# Fitting a minibinder to a DUF222 domain protein

An isoleucine stands out from a helix rich in alanine and glycine on our target, a DUF222 domain-containing protein from Actinomycetota. A helical minibinder of 69 residues is modelled against this surface. All structures and binding effects here are computed estimates that only experiments could confirm.

Target sequence: MSTLLGIYLQDHHAAAMAGTRLARRAASRIDDGKSELATIATEIADDLGTLERLMKHLDVGRNRLKDAAALAGETIARLKPNGRLSERSPLSEVLELETLVVGITGKEALWRSLCTVPAVSTAEIDRLIARAQDQRRRVETLREAAARRCFAGTS

Starting binder: LKPLFKLLVKLLKQIKKNNPESHFSPFMTLILMPALARFKDDVADDDDGDENAELISQFEEVMSELTGN

The predicted pose of the binder on its target:
Amino acid sequence: MSTLLGIYLQDHHAAAMAGTRLARRAASRIDDGKSELATIATEIADDLGTLERLMKHLDVGRNRLKDAAALAGETIARLKPNGRLSERSPLSEVLELETLVVGITGKEALWRSLCTVPAVSTAEIDRLIARAQDQRRRVETLREAAARRCFAGTS
Amino acid sequence: LKPLFKLLVKLLKQIKKNNPESHFSPFMTLILMPALARFKDDVADDDDGDENAELISQFEEVMSELTGN
Repeated sequence: MSTLLGIYLQDHHAAAMAGTRLARRAASRIDDGKSELATIATEIADDLGTLERLMKHLDVGRNRLKDAAALAGETIARLKPNGRLSERSPLSEVLELETLVVGITGKEALWRSLCTVPAVSTAEIDRLIARAQDQRRRVETLREAAARRCFAGTS
Repeated sequence: LKPLFKLLVKLLKQIKKNNPESHFSPFMTLILMPALARFKDDVADDDDGDENAELISQFEEVMSELTGN
């Protein structure tokens, strides 16, 4: 009965672990909007904790292999051949924020899917949906500012 | 970088073996596919081309299976 829900939650948990790391990296590397990004990164980390609590309530354990794969993939994508982190560029800032927007959208979809699960509080899920929508709007504003900085010379 | 990519491929294959019905969300593709691109760049000048090609093929195959194409 819960096998498909368990798979779904475990996949989202793995993705959320990578997304939390991405959010914290963006907040540490992007200067314009740094304070706002740090706040959003904290909120995203808190949302991972909320997902873990809901999974425990639903008797769904995390999938350690999926979690490890997500973290490994995120790490590899950011490393230079010598093991150092990639150099920062205006385009990389746009793309990192764009990836965050996509990730937050996926989190909202997760919350909306959980509305169909009777054991999950509707009031809590509604708050989580609104929170994700607000996060997406705030990151999109920052992404647009980054795009203006990156593409300012193209005319 | 190659040892970590080998680990990633091994993890993905084990995930598929343990969970034949598993599907990754599109967000997982956004996280994992850049790792493939990074690996290709890292090994472009490497003399172990046959091994590298096999690793790339294995990654692509298992990701296709996990994402539902």

In the starting model, binder helix 1 lies along the target helix from Leu65 to Ile76. The following binder loop meets target Lys66, and binder helix 2 reaches across to target Ala15, Ala18 and Val102. Each candidate makes one substitution in the baseline, meaning the best binder so far.

## The contact faces of helices 1 and 2

Does p.Leu30Tyr weaken or strengthen the binder's grip? Neither: the predicted grip is essentially unchanged. Leucine on helix 2 rests against target Val102, and tyrosine keeps that contact while also reaching Thr99. There seems to be room for a ring here, but no reward for it, so leucine stays.

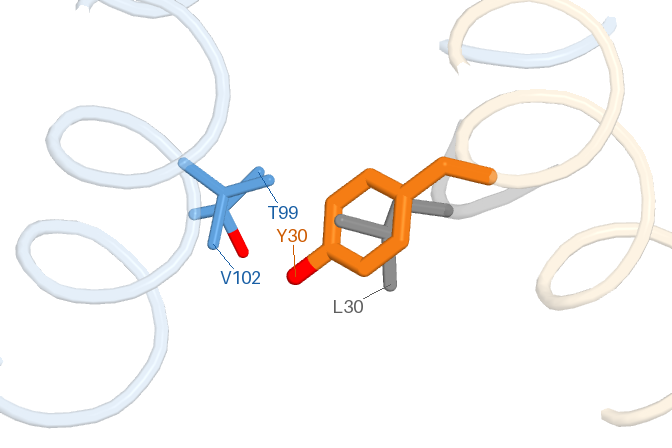
The p.Leu30Tyr substitution beside target Thr99 and Val102, with the old side chain in gray, the new one in orange and target residues in blue. Here and below, any dashes link polar atoms that lie close in one sampled model; the text goes by what most predictions agree on, which may be fewer bonds.

Would p.Leu8Tyr hurt the grip? Yes, it is predicted to weaken binding greatly. The helix 1 leucine fits against target Ala69 and Ile76, whereas the tyrosine version cannot be placed reliably on the target. A rigid ring with a polar tip may be too much for this spot, though no dependable structure shows why.

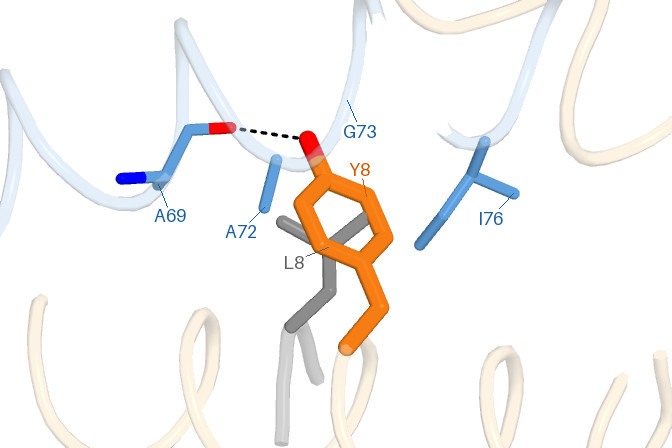
The p.Leu8Tyr substitution with target Ala69, Ala72, Gly73 and Ile76.

What affinity change is expected for p.Gln14Lys? None to speak of. Both side chains lean on target Leu65 from helix 1, and lysine's carbon stem can presumably do what glutamine's does. The baseline keeps glutamine.

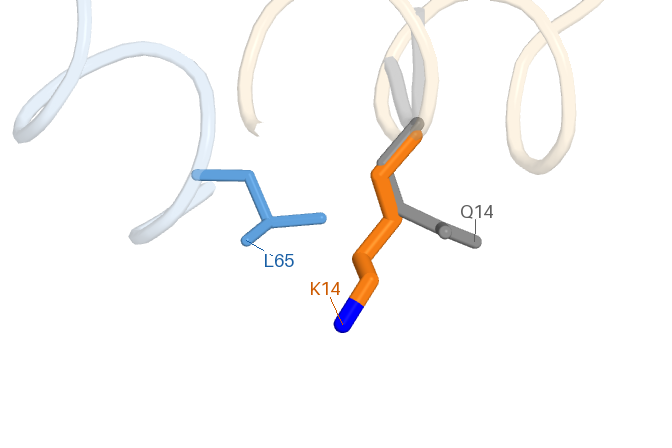
The p.Gln14Lys substitution next to target Leu65.

Does p.Pro34Arg raise, lower or preserve binding? It raises it, in the prediction. The proline in helix 2 only grazes target Ala77, while arginine lies against Ala77 and Thr99 and forms a salt bridge with Glu74. Binder Ile31 also gains contact with target Gly73. Charge pairing and added reach probably help, and removing a proline may steady the helix. Arg34 enters the baseline.

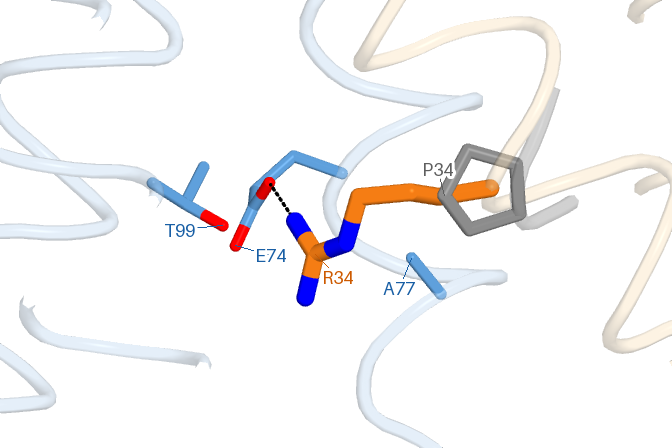
The p.Pro34Arg substitution among target Glu74, Ala77 and Thr99.

## Helix 3 and the neighbouring helices

Does binding survive p.Gln58Glu intact? Yes, it is computed to stay about the same. Neither side chain makes lasting contact with the target from helix 3, so the new negative charge has no evident partner there. The substitution is not kept.

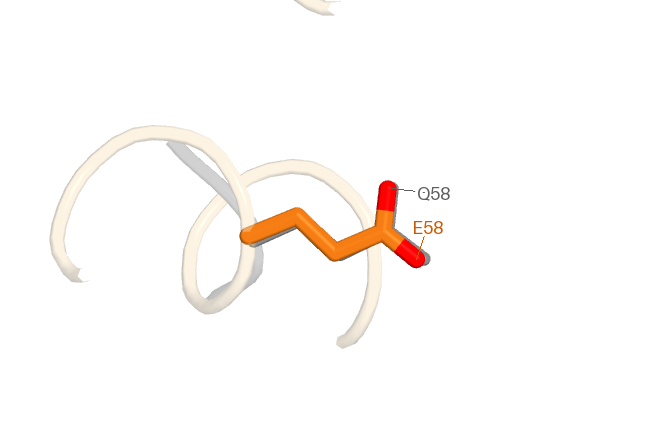
The p.Gln58Glu substitution, with no target residue near enough to draw.

Does p.Leu8Lys loosen or tighten the grip? It loosens the predicted grip severely. Leucine's fit against target Ala69 and Ile76 gives way to a complex with no trustworthy arrangement. Burying a charge against nonpolar residues is costly, which is a likely cause. Leucine remains.

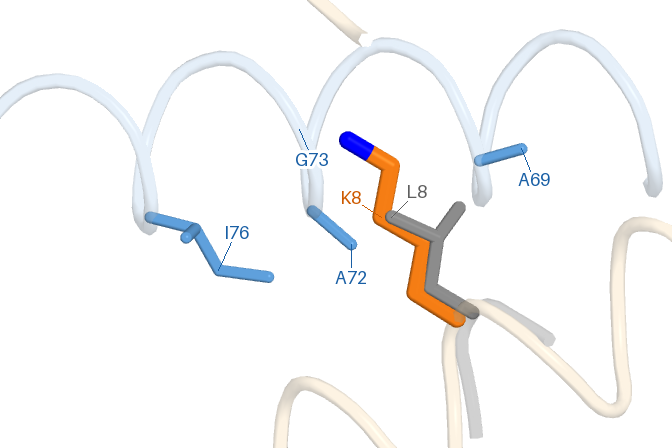
The p.Leu8Lys substitution with target Ala69, Ala72, Gly73 and Ile76.

Would p.Leu32Met harm binding? No, it is expected to improve it. Leucine on helix 2 only brushes target Ala69, and methionine settles against it. Binder Met28 meanwhile trades target Ala69 for Asp11, and binder Ile31 leaves target Glu74. A flexible, unbranched chain may suit this shallow surface better. Met32 joins Arg34 in the baseline.

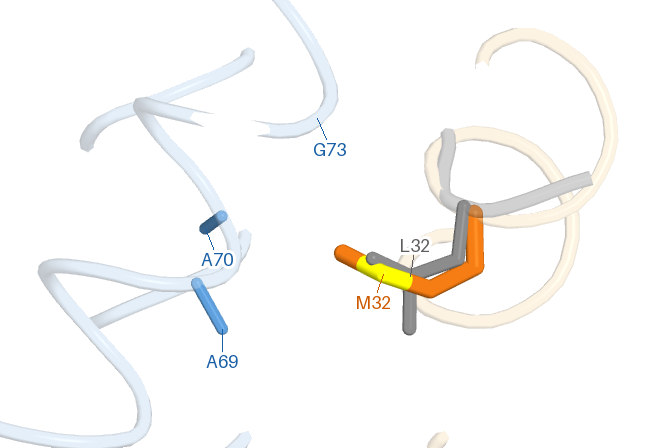
The p.Leu32Met substitution facing target Ala69, Ala70 and Gly73.

How is affinity expected to change with p.Asp41Ala? Hardly at all. In this comparison, neither aspartate nor alanine holds a steady target contact from helix 2, so trimming the side chain appears to cost little. Aspartate stays.

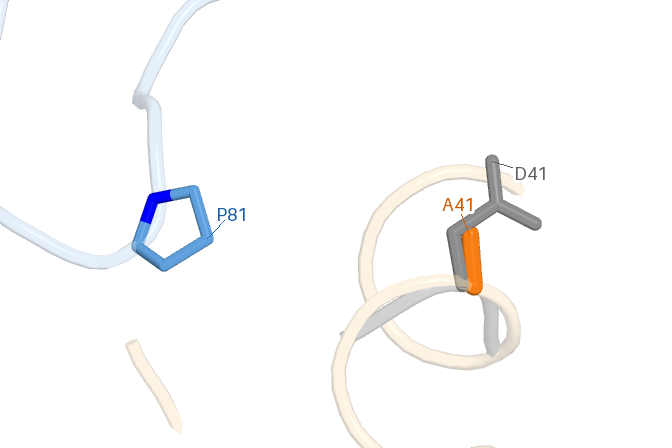
The p.Asp41Ala substitution near target Pro81.

Is binding raised, lowered or preserved by p.Asn18Trp? The model lowers it. Asparagine on helix 1 just skims target Leu65, and the much larger tryptophan does no more, while binder Met28 loses target Asp11. The ring finds no new surface to cover, but the contacts do not fully explain the decline. Asparagine is retained.

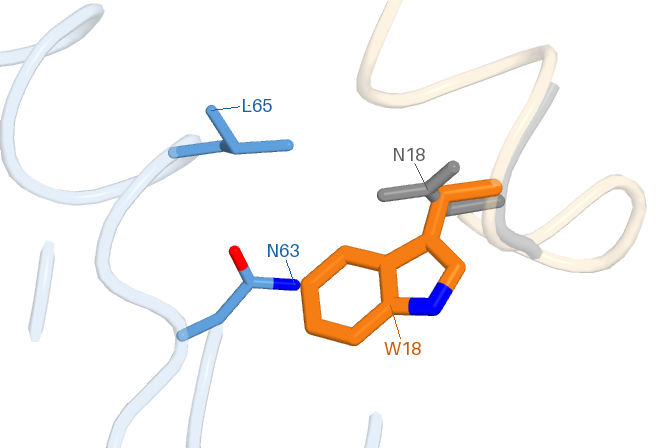
The p.Asn18Trp substitution near target Asn63 and Leu65.

## The loop and the helices it joins

Does binding come through p.Ser22Asp intact? Yes, and it is predicted to improve. The loop serine donates its oxygen to a hydrogen bond with target Lys66; aspartate rests against that lysine and forms a salt bridge with it. Elsewhere, binder Arg38 gains target Lys80 and binder Phe27 loses target Gly19. Replacing a neutral partner with an opposite charge is the likely benefit. The baseline now carries Asp22, Met32 and Arg34.

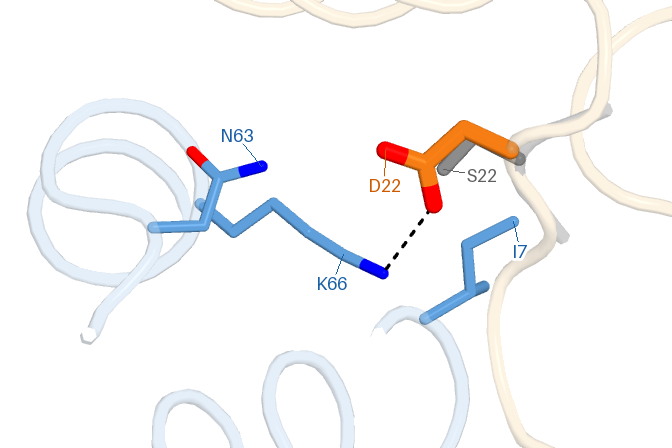
The p.Ser22Asp substitution with target Ile7, Asn63 and Lys66.

Does p.Leu8Arg weaken or strengthen the hold? It weakens the computed hold greatly. Arginine gives up leucine's packing on target Ala69 and Ile76, instead touching Ala72 and hydrogen bonding to the backbone of Ala69 and Ala72. Binder Leu1 and Phe5 lose target Ile76, binder Leu4 loses target Thr75, and binder Arg38 comes close to the like charge of target Arg25. New hydrogen bonds apparently cannot repay the loss of a nonpolar cluster, and leucine stays.

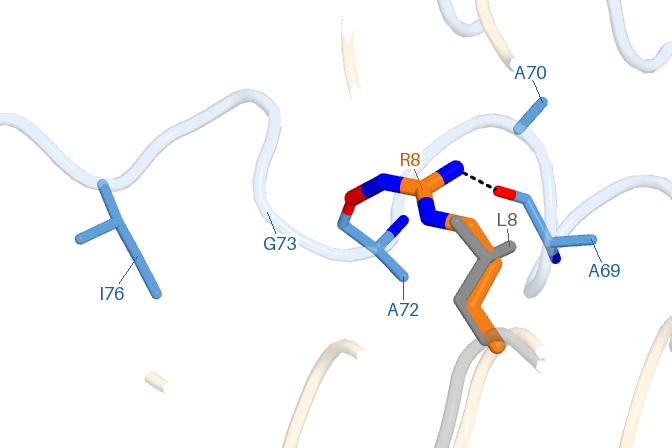
The p.Leu8Arg substitution with target Ala69, Ala70, Ala72, Gly73 and Ile76.

Would p.Phe24Asp hurt the grip? Yes, predicted binding falls sharply. The loop phenylalanine lies against target Lys66, but aspartate finds no stable contact, despite its complementary charge. Binder Asp22 loses its packing on that lysine, and the backbone hydrogen bonds from binder His23 to target Lys66 and binder Ser25 to target Asp11 vanish. New contacts with target Ile7 and Asn63 do not compensate. The ring probably helps position the whole loop, and it is retained.

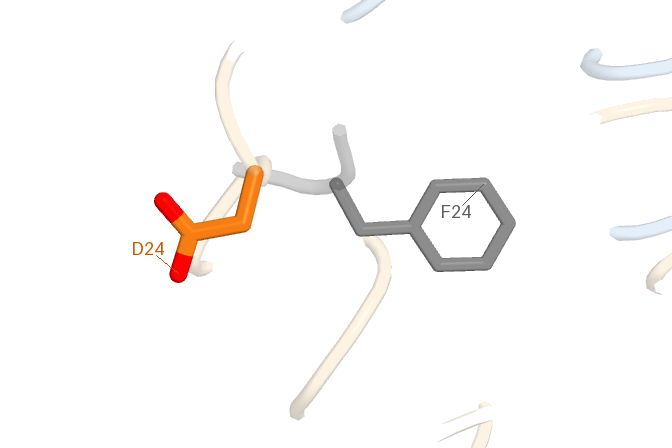
The p.Phe24Asp substitution, with the old binder laid onto the new pose and no target residue close enough to draw.

What affinity change is expected from p.Met32Trp? A large decrease. In the current baseline, methionine touches target Ala69, Ala70 and Gly73 only lightly. Tryptophan hydrogen bonds to the Ala69 backbone, but binder Met28 loses target Asp11 and Ala14, and binder Asp22 loses its packing on target Lys66. Although other contacts appear, the pattern suggests that a space suited to methionine takes a double ring only by shifting the binder. Methionine stays.

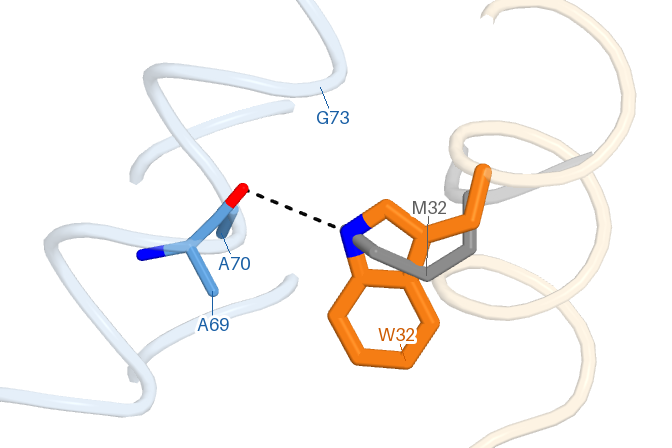
The p.Met32Trp substitution facing target Ala69, Ala70 and Gly73.

## The nonpolar surface from target Ile76 to Val102

Does p.Leu4Ile raise, lower or preserve binding? It preserves it, by prediction. Both residues reach target Ile76 from helix 1, and isoleucine exchanges Thr75 for Ala72. With size and nonpolar character unchanged, this looks like an even trade, and leucine remains.

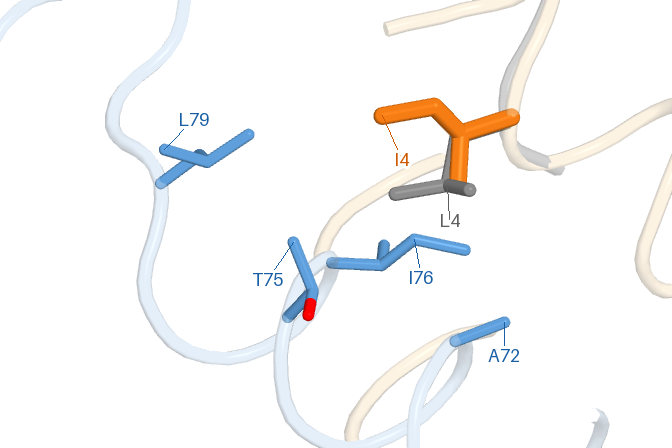
The p.Leu4Ile substitution with target Ala72, Thr75, Ile76 and Leu79.

Does binding survive p.Ala35Phe intact? No, it is modelled as much weaker. Alanine on helix 2 sits against target Gly73 and Ile76, and phenylalanine keeps both and adds Ala72. However, binder Phe5 and Leu8 lose target Ile76, and binder Leu4 loses target Thr75. The ring seems to wedge helix 1 away, so one residue gains contact at its neighbours' expense. Alanine is kept.

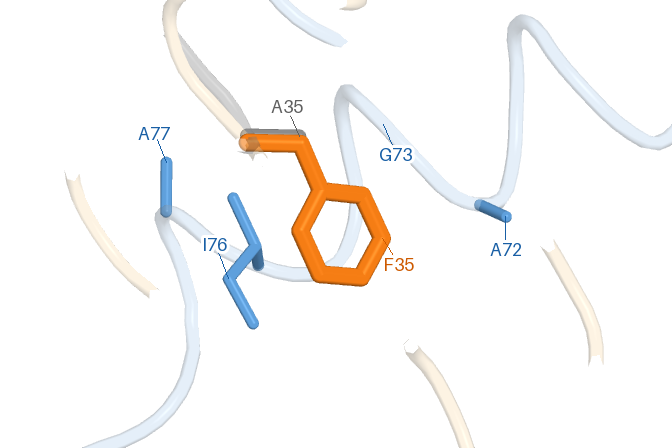
The p.Ala35Phe substitution with target Ala72, Gly73, Ile76 and Ala77.

Does p.Ile31Val weaken or strengthen the grip? Neither, as far as the model can tell. Valine on helix 2 keeps isoleucine's contacts with target Ala18 and Gly73, and binder Phe27 regains target Gly19. The extra carbon appears dispensable, but the baseline keeps isoleucine.

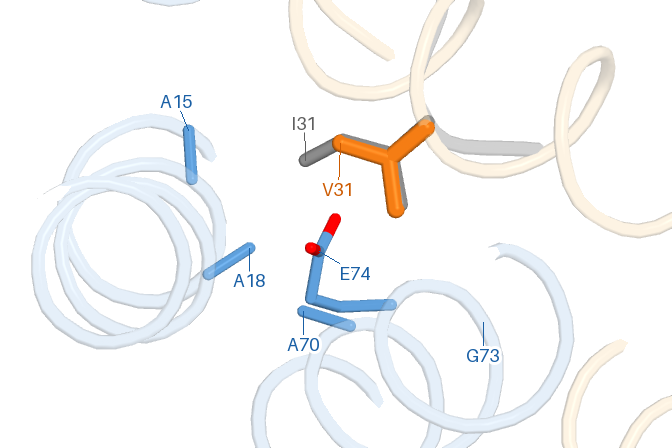
The p.Ile31Val substitution with target Ala15, Ala18, Ala70, Gly73 and Glu74.

Would p.Leu8Phe hurt binding? Yes, it is predicted to weaken it. Phenylalanine adds target Ala72 and Gly73 to leucine's Ala69 and Ile76, yet binder Leu4 loses target Thr75 and binder Phe5 loses target Ile76. The penalty is milder than for tyrosine, lysine or arginine. Together, the four suggest that extra bulk or length is unwelcome here and that polarity makes it worse. Leucine stays.

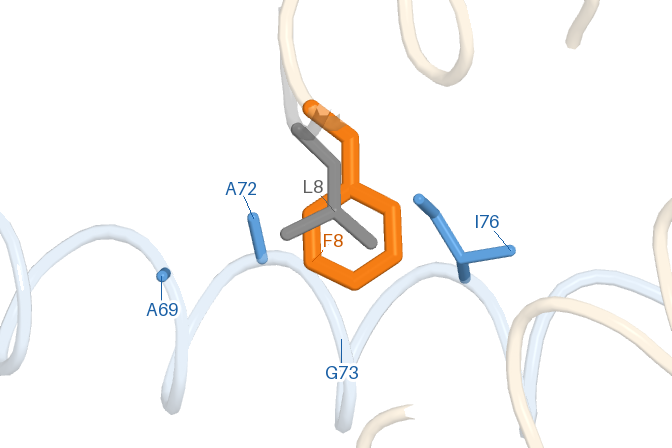
The p.Leu8Phe substitution with target Ala69, Ala72, Gly73 and Ile76.

What is the expected affinity change for p.Leu30Arg? A decrease. Arginine exchanges leucine's contact with target Val102 for a hydrogen bond to Thr99, and binder Ile31 loses target Ala18. Since tyrosine covered Val102 and was tolerated, lost nonpolar contact is a likelier cause than size. The substitution is dropped.

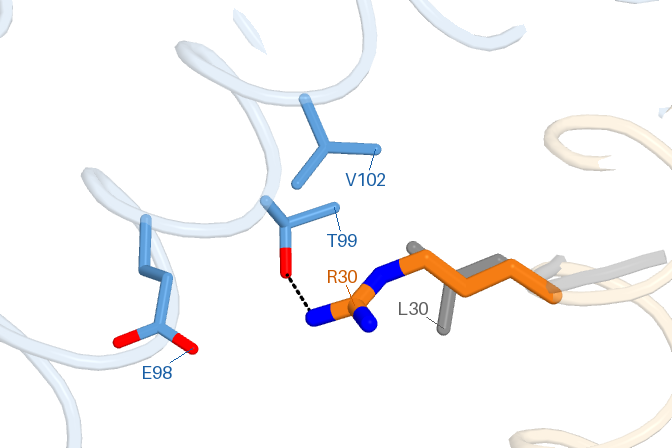
The p.Leu30Arg substitution near target Glu98, Thr99 and Val102.

Is binding raised, lowered or preserved by p.Leu1Ile? It is expected to be preserved. At the binder's N terminus, leucine touches target Ile76 and Leu79. Isoleucine keeps only Ile76, while binder Leu4 picks up target Ala72. These small changes seem to balance, and the baseline is unchanged.

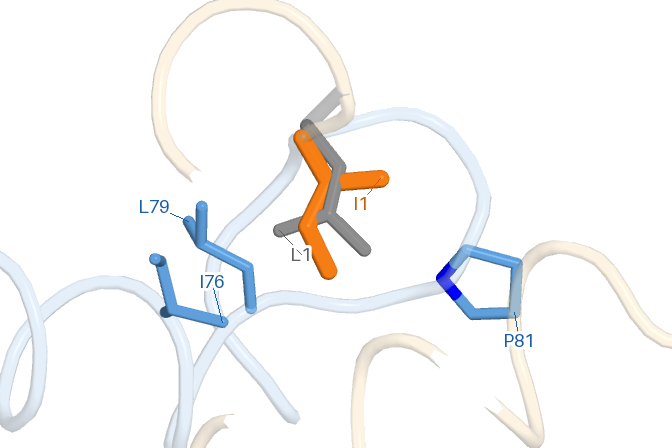
The p.Leu1Ile substitution with target Ile76, Leu79 and Pro81.

## The whole interface

The best design is p.Ser22Asp/p.Leu32Met/p.Pro34Arg. It is predicted to bind far better than the starting binder, and its interface is modelled with confidence.

Final binder: LKPLFKLLVKLLKQIKKNNPEDHFSPFMTLIMMRALARFKDDVADDDDGDENAELISQFEEVMSELTGN

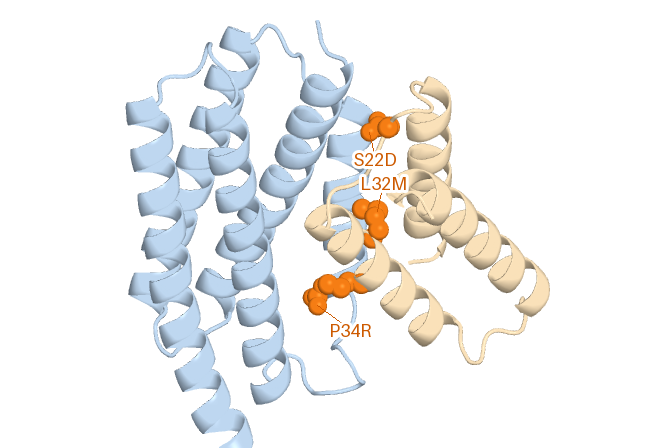
The final complex, with the target in pale blue, the binder in pale orange and the side chains that differ from the start as orange spheres.

The predictions favor a close nonpolar fit around target Ile76, supplied by binder Leu1, Leu4, Phe5, Leu8 and Ala35. Isoleucine serves equally at positions 1 and 4, but leucine is preferred at 8 and a small residue at 35. Along helix 2, binder Phe27 and Met28 cover the region around target Ala15, position 31 accepts isoleucine or valine, and position 30 does best with a side chain that covers target Val102.

At target Lys66, the models favor aspartate at binder position 22 alongside phenylalanine at 24. They also favor flexible methionine at 32 and arginine at 34, within reach of target Glu74. Neither is among the firm contacts of the final model, so the reasons for their benefit are less certain. Binder Asp41 pairs with target Arg84 in that model, yet alanine there makes little predicted difference, as do the substitutions tried at 14 and 58.

The predictions count against aromatic rings at binder positions 8, 32 and 35, tryptophan at 18, positive charge at 8 or 30, and aspartate at 24. Above all, they disfavor a new contact that pulls neighbouring binder residues away from target Ile76 or Lys66.